# Designing a nanobody against a DUF3168 protein

The target is a DUF3168 domain-containing protein from Nocardiaceae, or possibly one domain of it. The site spans one face of a helix, a short strand and the neighbouring loops.

Target sequence: MTDLIVPASAETVLATLIREQMPAHLDVWVGTETPSPRTNPGHTLKVRVSRTPGGGMASHGQTDHVFALLECWADTEDEADDLAAVVRAIMKSSRSRTVLGCFIRWWKETSGPYRWPDESNQERYQFTGELLLKIG

The binder is a nanobody of 118 residues, which starts as: QVQLVESGGGLVRPGGSLRLSCAASGSSSSIDTAGWYRQAPGKQRELVARITLSGRTYYADSVKGRFTISRDNAKNAVYLQMNSLKPEDTAVYYCNANLLDPSDGAYWGQGTQVTVSS

A model of the two together, with the target as the first chain:
């Protein structure tokens, strides 16, 4: 009889990685939901990770090929750009880390950070990439 | 109706110690990153200490060497040991944490009063 094992989602794995590696002095909300006063009031620096269409499971369900969007908000353009640069560095160094039982085989950036404002009062920079996870 | 519940606040004399606890209720989800914040009357809320899932810690300069944040993953709880307390540590202390549930929500506790006075 085989026990059902439900691994952490790719989005949760990425959010936990970014929280773990974020420079300690930065007070940044990192999550997978749309930022709002409900989810994390009082944070002006925010990062959201989203899985985007593409990729999928391979190697008999042992690996997951993930397309991801990383969004970075701050009160000013320079701060949002700087936050995106930090998250970019975290992702660049992610190879071979294990997070929530999942092993990060590689990260490949597909589009570098660029300004993409939304309807909020904050500035947003975002970038995209691909992640290959070995499912734990 | 997930809640973080703080406890352990109270009145102590300068130089005394207190241990704050923060536990999640209403969910079986594990605590990811957690932190303690404090707010004194008329001041903005400030980050005091943070701990990651793996146990990496951060402390504000004003509390380094005096406060220790820790976690017990088996009890799904986070603690703040406060030693050598000073009157300027007087504040309401709040726990803030992300849970590992699929919504990945961040939650605040109700706060616990710490008063350091002669």
């Amino acid at each position: 009889m085989t026990d059902l094992i439900v691994p952490a989602s790719a989005e949760t794995v990425l959010a936990t990685l970014i929280r773990e590696q974020m420079p300690a002095h930065l007070d940044v909300w990192v999550g997978t939901e749309t930022p709002s006063p409900r989810t994390n009031p009082g944070h002006t620096l925010k990062v959201r990770v989203s899985r985007t269409p593409g990729g999928g499971m391979a190697s008999h369900g042992q690996t997951d090929h993930v397309f991801a969007l990383l969004e970075c908000w701050a009160d000013t353009e320079d701060e949002a750009d700087d936050l995106a640069a930090v998250v970019r560095a975290i992702m660049k160094s992610s190879r071979s880390r294990t997070v929530l039982g999942c092993f990060i085989r590689w990260w490949k950036e597909t589009s570098g950070p660029y300004r993409w404002p939304d309807e909020s009062n904050q500035e947003r920079y975002q970038f995209t990439g691909e992640l290959l996870l070995k499912i734990g | 109706q997930v809640q973080l519940v703080e406890s352990g606040g109270g009145l102590v004399r300068p130089g005394g110690s207190l241990r704050l606890s923060c536990a999640a209720s209403g969910s079986s989800s594990s605590i990811d990153t957690a932190g303690w914040y404090r707010q004194a009357p008329g001041k903005q809320r400030e980050l005091v200490a943070r701990i990651t899932l793996s146990g990496r810690t951060y402390y504000a300069d004003s509390v380094k060497g005096r406060f220790t944040i820790s976690r017990d993953n088996a009890k799904n709880a986070v603690y703040l040991q406060m030693n050598s307390l000073k009157p300027e540590d007087t504040a309401v202390y709040y726990c803030n944490a992300n849970l590992l549930d699929p919504s990945d929500g961040a939650y605040w506790g109700q706060g616990t009063q710490v008063t350091v006075s002669s």

All structures and effects on binding described here are computed, not measured. Residues are numbered sequentially along each chain, not by an antibody scheme. Mutations are always in the binder, and each mutant is compared with the parent sequence, meaning the best design so far.

## CDR1 and CDR3 beside the target's helix and strand

What would you expect D32W and N98Y together to do to the strength of binding?

They are predicted to weaken it greatly, and neither is kept. In the parent sequence, Asp32 of CDR1 hydrogen-bonds to target Thr16 and forms a salt bridge with target Arg19, while Asn98 of CDR3 rests against that arginine. The mutant has no reliable pose. Two bulky rings may crowd the arginine, but their effects cannot be separated.

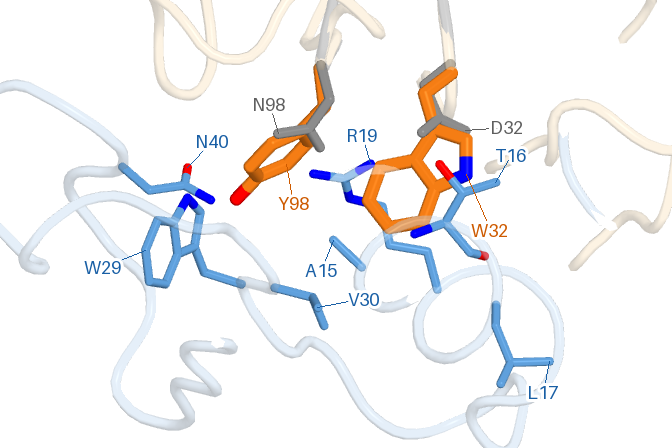
D32W and N98Y are laid onto the parent's pose near target Thr16, Arg19 and Trp29, with old side chains gray, new ones orange and target residues blue. Throughout, dashed lines are the polar contacts of just the one model drawn; some don't hold up in repeat predictions, and the text doesn't count them.

Would the D104W mutant be a stronger or a weaker candidate for binding the target?

Neither; it is predicted to be about equivalent, so the parent sequence stays. Asp104 of CDR3 pairs with target Arg19, lies against Gly31 and Thr32, and hydrogen-bonds to the Thr32 backbone. Tryptophan exchanges all this for contact with target Glu33. Its broad surface may make up for the lost polar interactions.

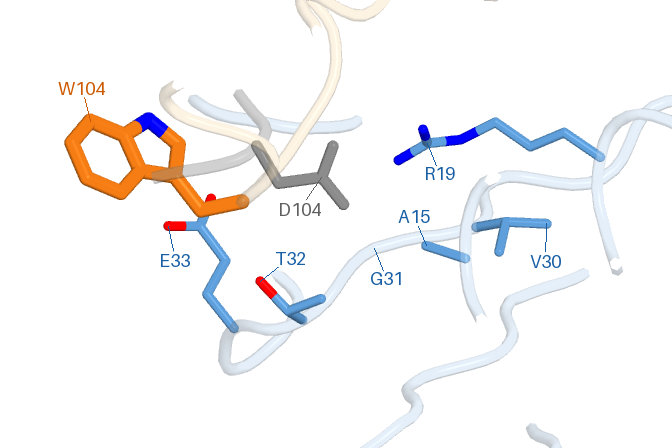
D104W is shown with target Arg19, Gly31, Thr32 and Glu33.

How would you characterise the impact of S103N on the bound state?

The modelled bound state is about as stable as before, and the mutation is not kept. Serine and asparagine at this CDR3 position both only graze target Thr32 and Glu33. Binder Asp104 loses its hydrogen bond to the target's Thr32 backbone, which suggests that this bond contributes little.

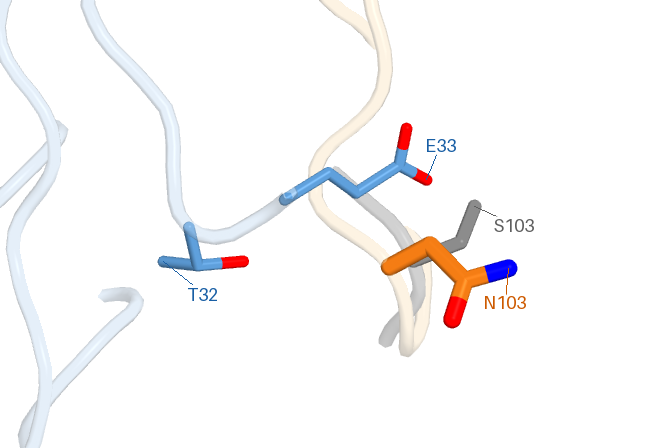
S103N is shown beside target Thr32 and Glu33.

What, if anything, should D32N do to binding?

Probably nothing, according to the prediction, and Asp32 stays. Asparagine retains the hydrogen bond to target Thr16 but gives up the salt bridge and packing with target Arg19. Meanwhile, the backbone of binder Leu53 gains a hydrogen bond to target Glu20, which may offset the loss.

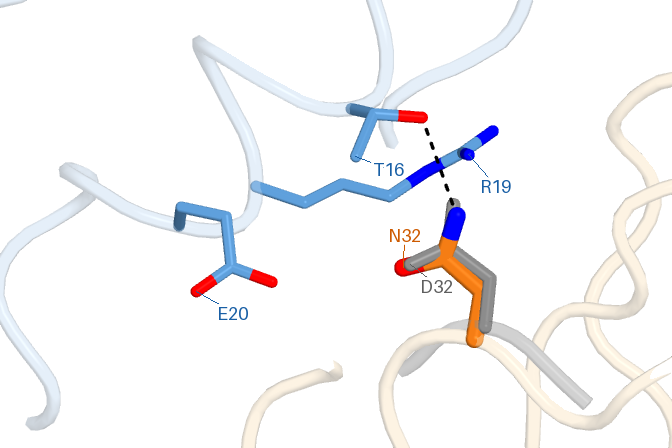
D32N is shown with target Thr16, Arg19 and Glu20.

## CDR2 and CDR3 across the site

Would a mutant with T52S and A106R bind more strongly or more weakly?

More weakly, the prediction suggests, so both are dropped. Thr52 of CDR2 sits against target Glu20 and hydrogen-bonds to it, while Alanine at CDR3 position 106 just brushes target Trp29, Arg38 and Thr39. The mutant cannot be placed with confidence. Serine lacks a methyl group that may aid packing, and arginine brings positive charge near target Arg38; either could be responsible.

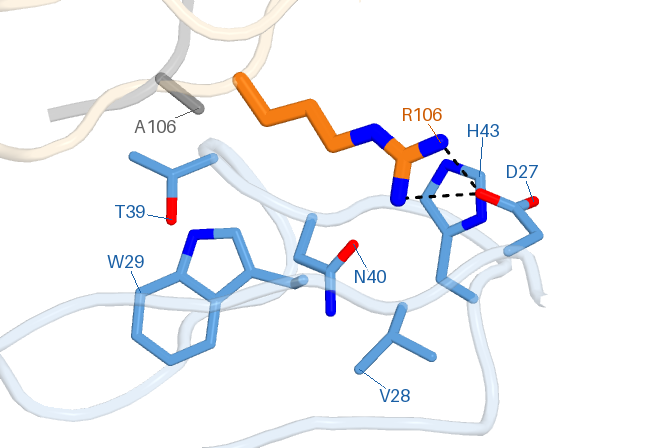
A106R is shown with target Asp27, Trp29, Thr39 and His43.

How do L100R and D104Y together affect the bound state?

They are predicted to destabilise it, and the parent sequence stands. The binder's Leu100, in CDR3, makes a hydrophobic contact with the target's own Leu100, and binder Asp104 pairs with target Arg19. No dependable pose emerges for the mutant. Since position 104 tolerates tryptophan, suspicion falls on placing a charge against the target's leucine, though that change is not tested alone.

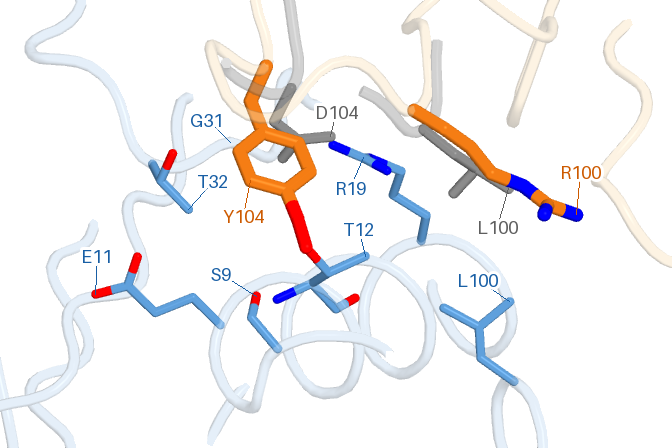
D104Y and L100R are shown with target Thr12, Arg19, Thr32 and Leu100.

What would you expect from Y58K combined with S103T?

Much weaker predicted binding, so neither is carried forward. Tyr58 of CDR2 lays its ring against target Ala24 and His25, whereas binder Ser103 hardly reaches the target. The mutant's placement is uncertain. Replacing a flat ring with a flexible, charged lysine seems the likelier cause, given that position 103 accepts asparagine.

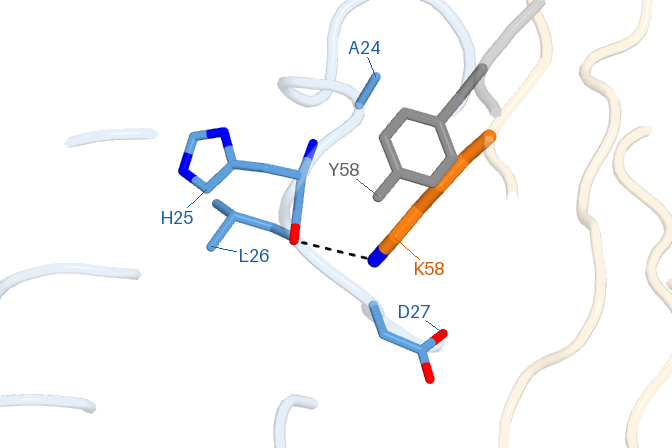
Y58K is shown beside target Ala24, His25, Leu26 and Asp27.

Would T52S with N98E make a stronger or a weaker candidate?

A far weaker one, as computed, and it is set aside. The mutations alter binder Thr52, which holds target Glu20, and binder Asn98, which leans on target Arg19. Glutamate might look like a natural partner for arginine, yet no convincing pose results. An opposite charge nearby is no guarantee of a gain, although T52S may share the blame.

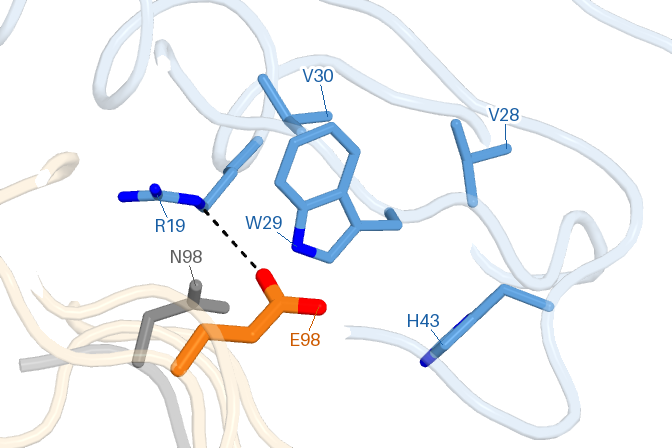
N98E is shown with target Arg19, Trp29, Val30 and His43.

## CDR1 and CDR2 around the helix

What impact does S28D have on the bound state?

Essentially none is predicted, and the parent sequence is unchanged. Neither serine nor aspartate at this CDR1 position makes a lasting contact with the target, so the added charge presumably has nothing to act on.

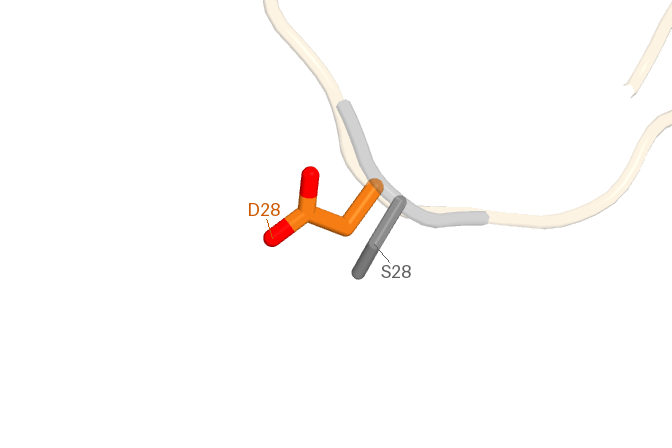
S28D is shown with no target residue close enough to be drawn.

What would you expect T33A and R56I together to do to binding?

They are predicted to strengthen it, and this mutant becomes the parent sequence. Their own contacts do not explain why: Ala33 of CDR1 meets target Arg19 as threonine does, and Ile56 of CDR2, like arginine, only skims target Glu20.

Elsewhere, binder Asp32 now presses against target Thr16, framework Leu47 meets target Asp27, and the backbone of binder Leu53 hydrogen-bonds to target Glu20. Binder Asp104 loses its bond to the target's Thr32 backbone. The smaller side chains may let the nanobody settle more snugly, but neither mutation can be credited alone.

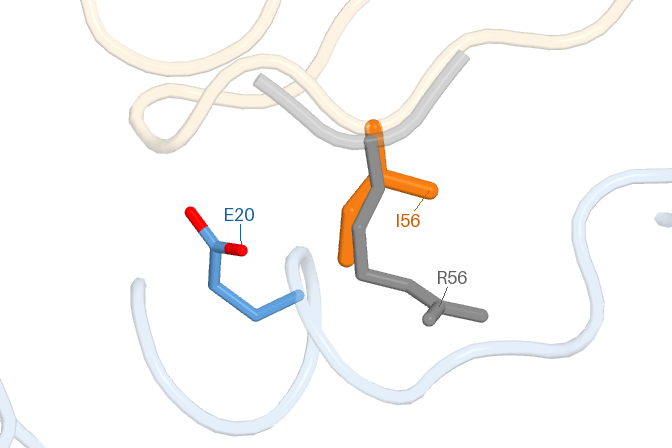
R56I is shown near target Glu20.

On this new parent sequence, would D32N give a stronger or a weaker candidate?

A much weaker one, by prediction, so Asp32 remains. Here the aspartate fits against target Thr16 and Arg19, with a hydrogen bond to the first and a salt bridge to the second. With asparagine, no trustworthy pose is found. The same mutation is neutral in the starting design, so the adjusted interface may depend more on this charge.

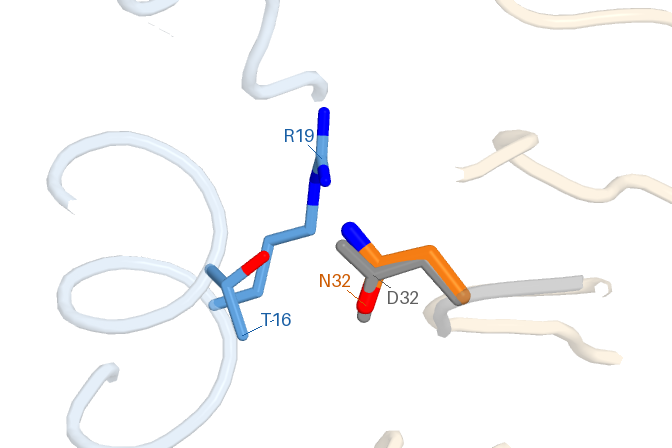
D32N is laid onto the parent's pose beside target Thr16 and Arg19.

How would you characterise the impact of D32E on the bound state?

The modelled bound state is strongly destabilised, and the mutation is dropped. Glutamate keeps the charge but is one methylene longer, and the mutant has no well-defined pose. Charge alone thus seems insufficient: engaging target Thr16 and Arg19 together probably takes aspartate's shorter reach.

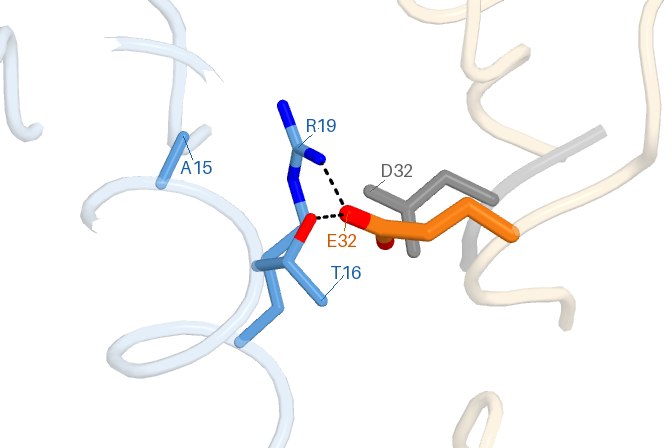
D32E is shown with target Ala15, Thr16 and Arg19.

## The surfaces around target His43 and Arg19

What, if anything, would you expect A106Y to do to the strength of binding?

It is predicted to strengthen it greatly, and it joins the parent sequence. Alanine at this CDR3 position scarcely reaches target Trp29 and Thr39. Tyrosine nestles against target Trp29, Pro41 and His43, and hydrogen-bonds to the histidine. These ring-bearing residues plausibly suit an aromatic partner with a polar tip.

Nearby, framework Tyr37 trades a hydrogen bond to target His43 for packing against it. Binder Asp104 also recovers the salt bridge to target Arg19 seen in the starting design.

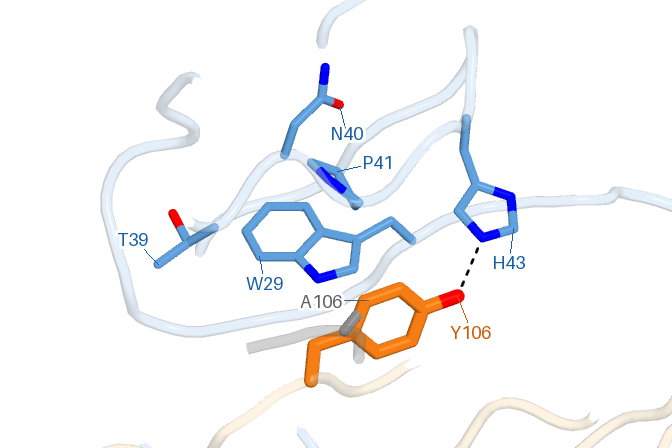
A106Y is shown with target Trp29, Thr39, Pro41 and His43.

Would the N96A mutant be a stronger or a weaker candidate?

Stronger, the prediction says, and it becomes the parent sequence. Asn96 of CDR3 has only a glancing contact with target His43, and alanine has no steady contact at all, so direct interactions do not explain the gain. Removing a polar group with no good partner on the target may help.

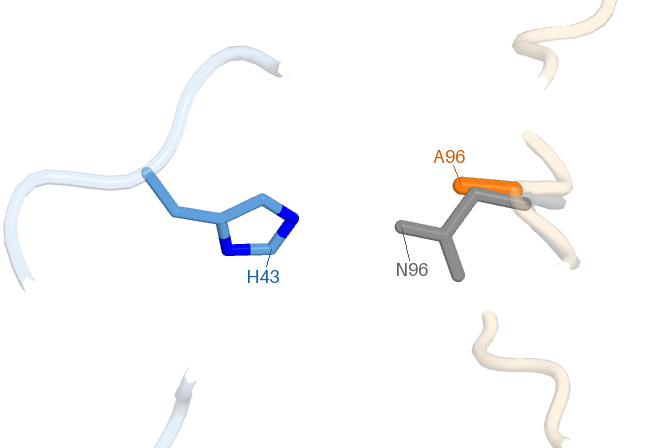
N96A is shown near target His43.

How does N98L affect the bound state?

It is predicted to destabilise it severely, and Asn98 is retained. In the parent sequence, this asparagine lies against target Arg19 and hydrogen-bonds both to it and to the backbone of target Val30. Leucine is similar in size but can make neither bond, and the mutant lacks a reliable pose. The neutral amide appears important, which also fits the paired mutants containing N98Y and N98E.

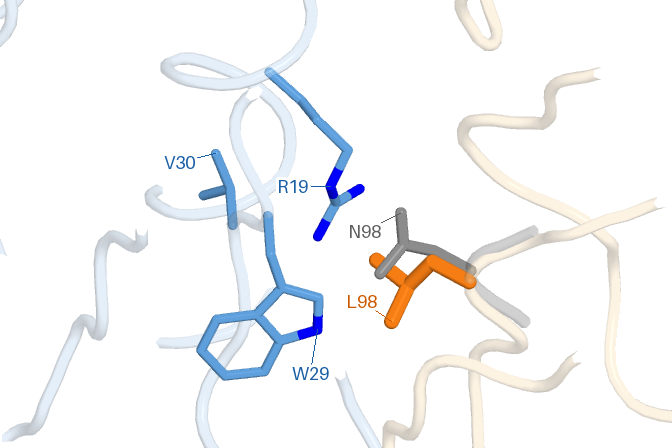
N98L is shown with target Arg19, Trp29 and Val30.

What would you expect D32F to do to binding?

Predicted binding becomes far weaker, and the mutation is not kept. Binder Asp32 lies near the like charge of target Glu20, so a neutral residue could ease some repulsion. Phenylalanine, however, cannot reproduce the bonds to target Thr16 and Arg19, and the mutant cannot be confidently positioned. A large ring probably fits this polar spot poorly.

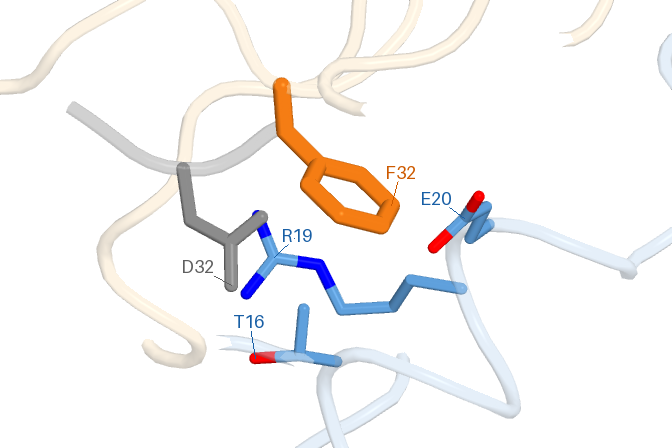
D32F is shown with target Thr16, Arg19 and Glu20.

Would A33T with Y106R make a stronger or a weaker candidate?

A far weaker one in the prediction, so the parent sequence stands. Binder Thr33 only grazes target Arg19, where alanine sits against it. Binder Arg106 still touches and hydrogen-bonds to target His43, and adds a salt bridge to target Asp27 and bonds to the Val28 and Thr39 backbones. It lacks tyrosine's contacts with target Trp29 and Pro41.

The pose also shifts. Binder Ser103 and Asp104 gain contacts around target Arg19, Thr32 and Glu33, but binder Asp32 and Leu47 stop packing against target Thr16 and Asp27, and binder Arg45 loses its bond to the target's Gly42 backbone. The new polar contacts apparently cannot replace the earlier fit, though the cost cannot be assigned to one mutation.

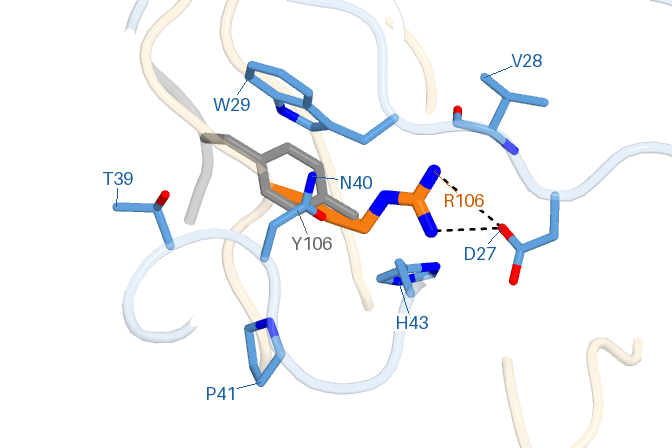
Y106R is shown with target Asp27, Val28, Trp29, Thr39, Pro41 and His43.

## The whole interface

The best design carries T33A, R56I, N96A and A106Y. It is predicted to bind far better than the starting nanobody, and its interface is modelled with confidence.

Final sequence: QVQLVESGGGLVRPGGSLRLSCAASGSSSSIDAAGWYRQAPGKQRELVARITLSGITYYADSVKGRFTISRDNAKNAVYLQMNSLKPEDTAVYYCAANLLDPSDGYYWGQGTQVTVSS

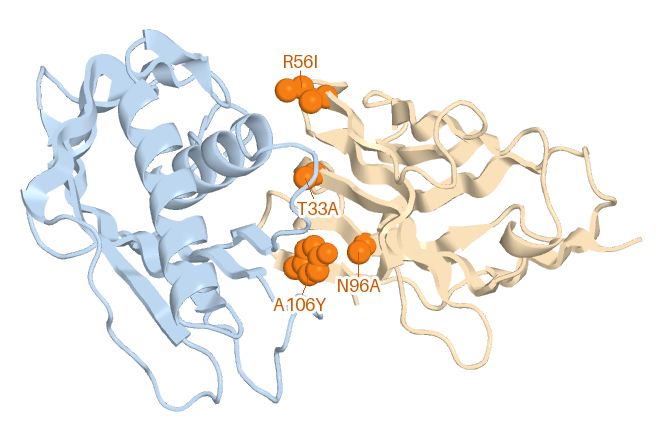
The final complex is shown with the target pale blue, the binder pale orange and the side chains changed from the start as orange spheres.

What does this target want from a binder?

Along the helix, the predictions favor short, well-placed polar side chains. Binder Asp32 engages target Thr16 and Arg19, binder Asn98 links that arginine to the target's Val30 backbone, and the binder's Thr52 to Ser54 stretch offers hydroxyl and backbone groups to target Glu20.

Around the strand and loops, they favor aromatic and hydrophobic packing. The clearest single gain comes from binder Tyr106 against target Trp29, Pro41 and His43. Binder Tyr58 covers target Ala24 and His25, and the Leu100 residues of the two chains meet. Framework Tyr37, Arg45, Leu47 and Trp108 extend the interface over target Asp27 and Pro41 to His43. Alanine is favored at binder position 96, as is the pairing of Ala33 with Ile56, while the single changes tried at 28, 103 and 104 make little difference in the starting design.

The predictions argue against enlarging or neutralising binder Asp32, replacing Asn98 and, less certainly, putting positive charge at binder positions 58, 100 or 106. They also favor rechecking a harmless mutation whenever the parent sequence changes, as D32N illustrates.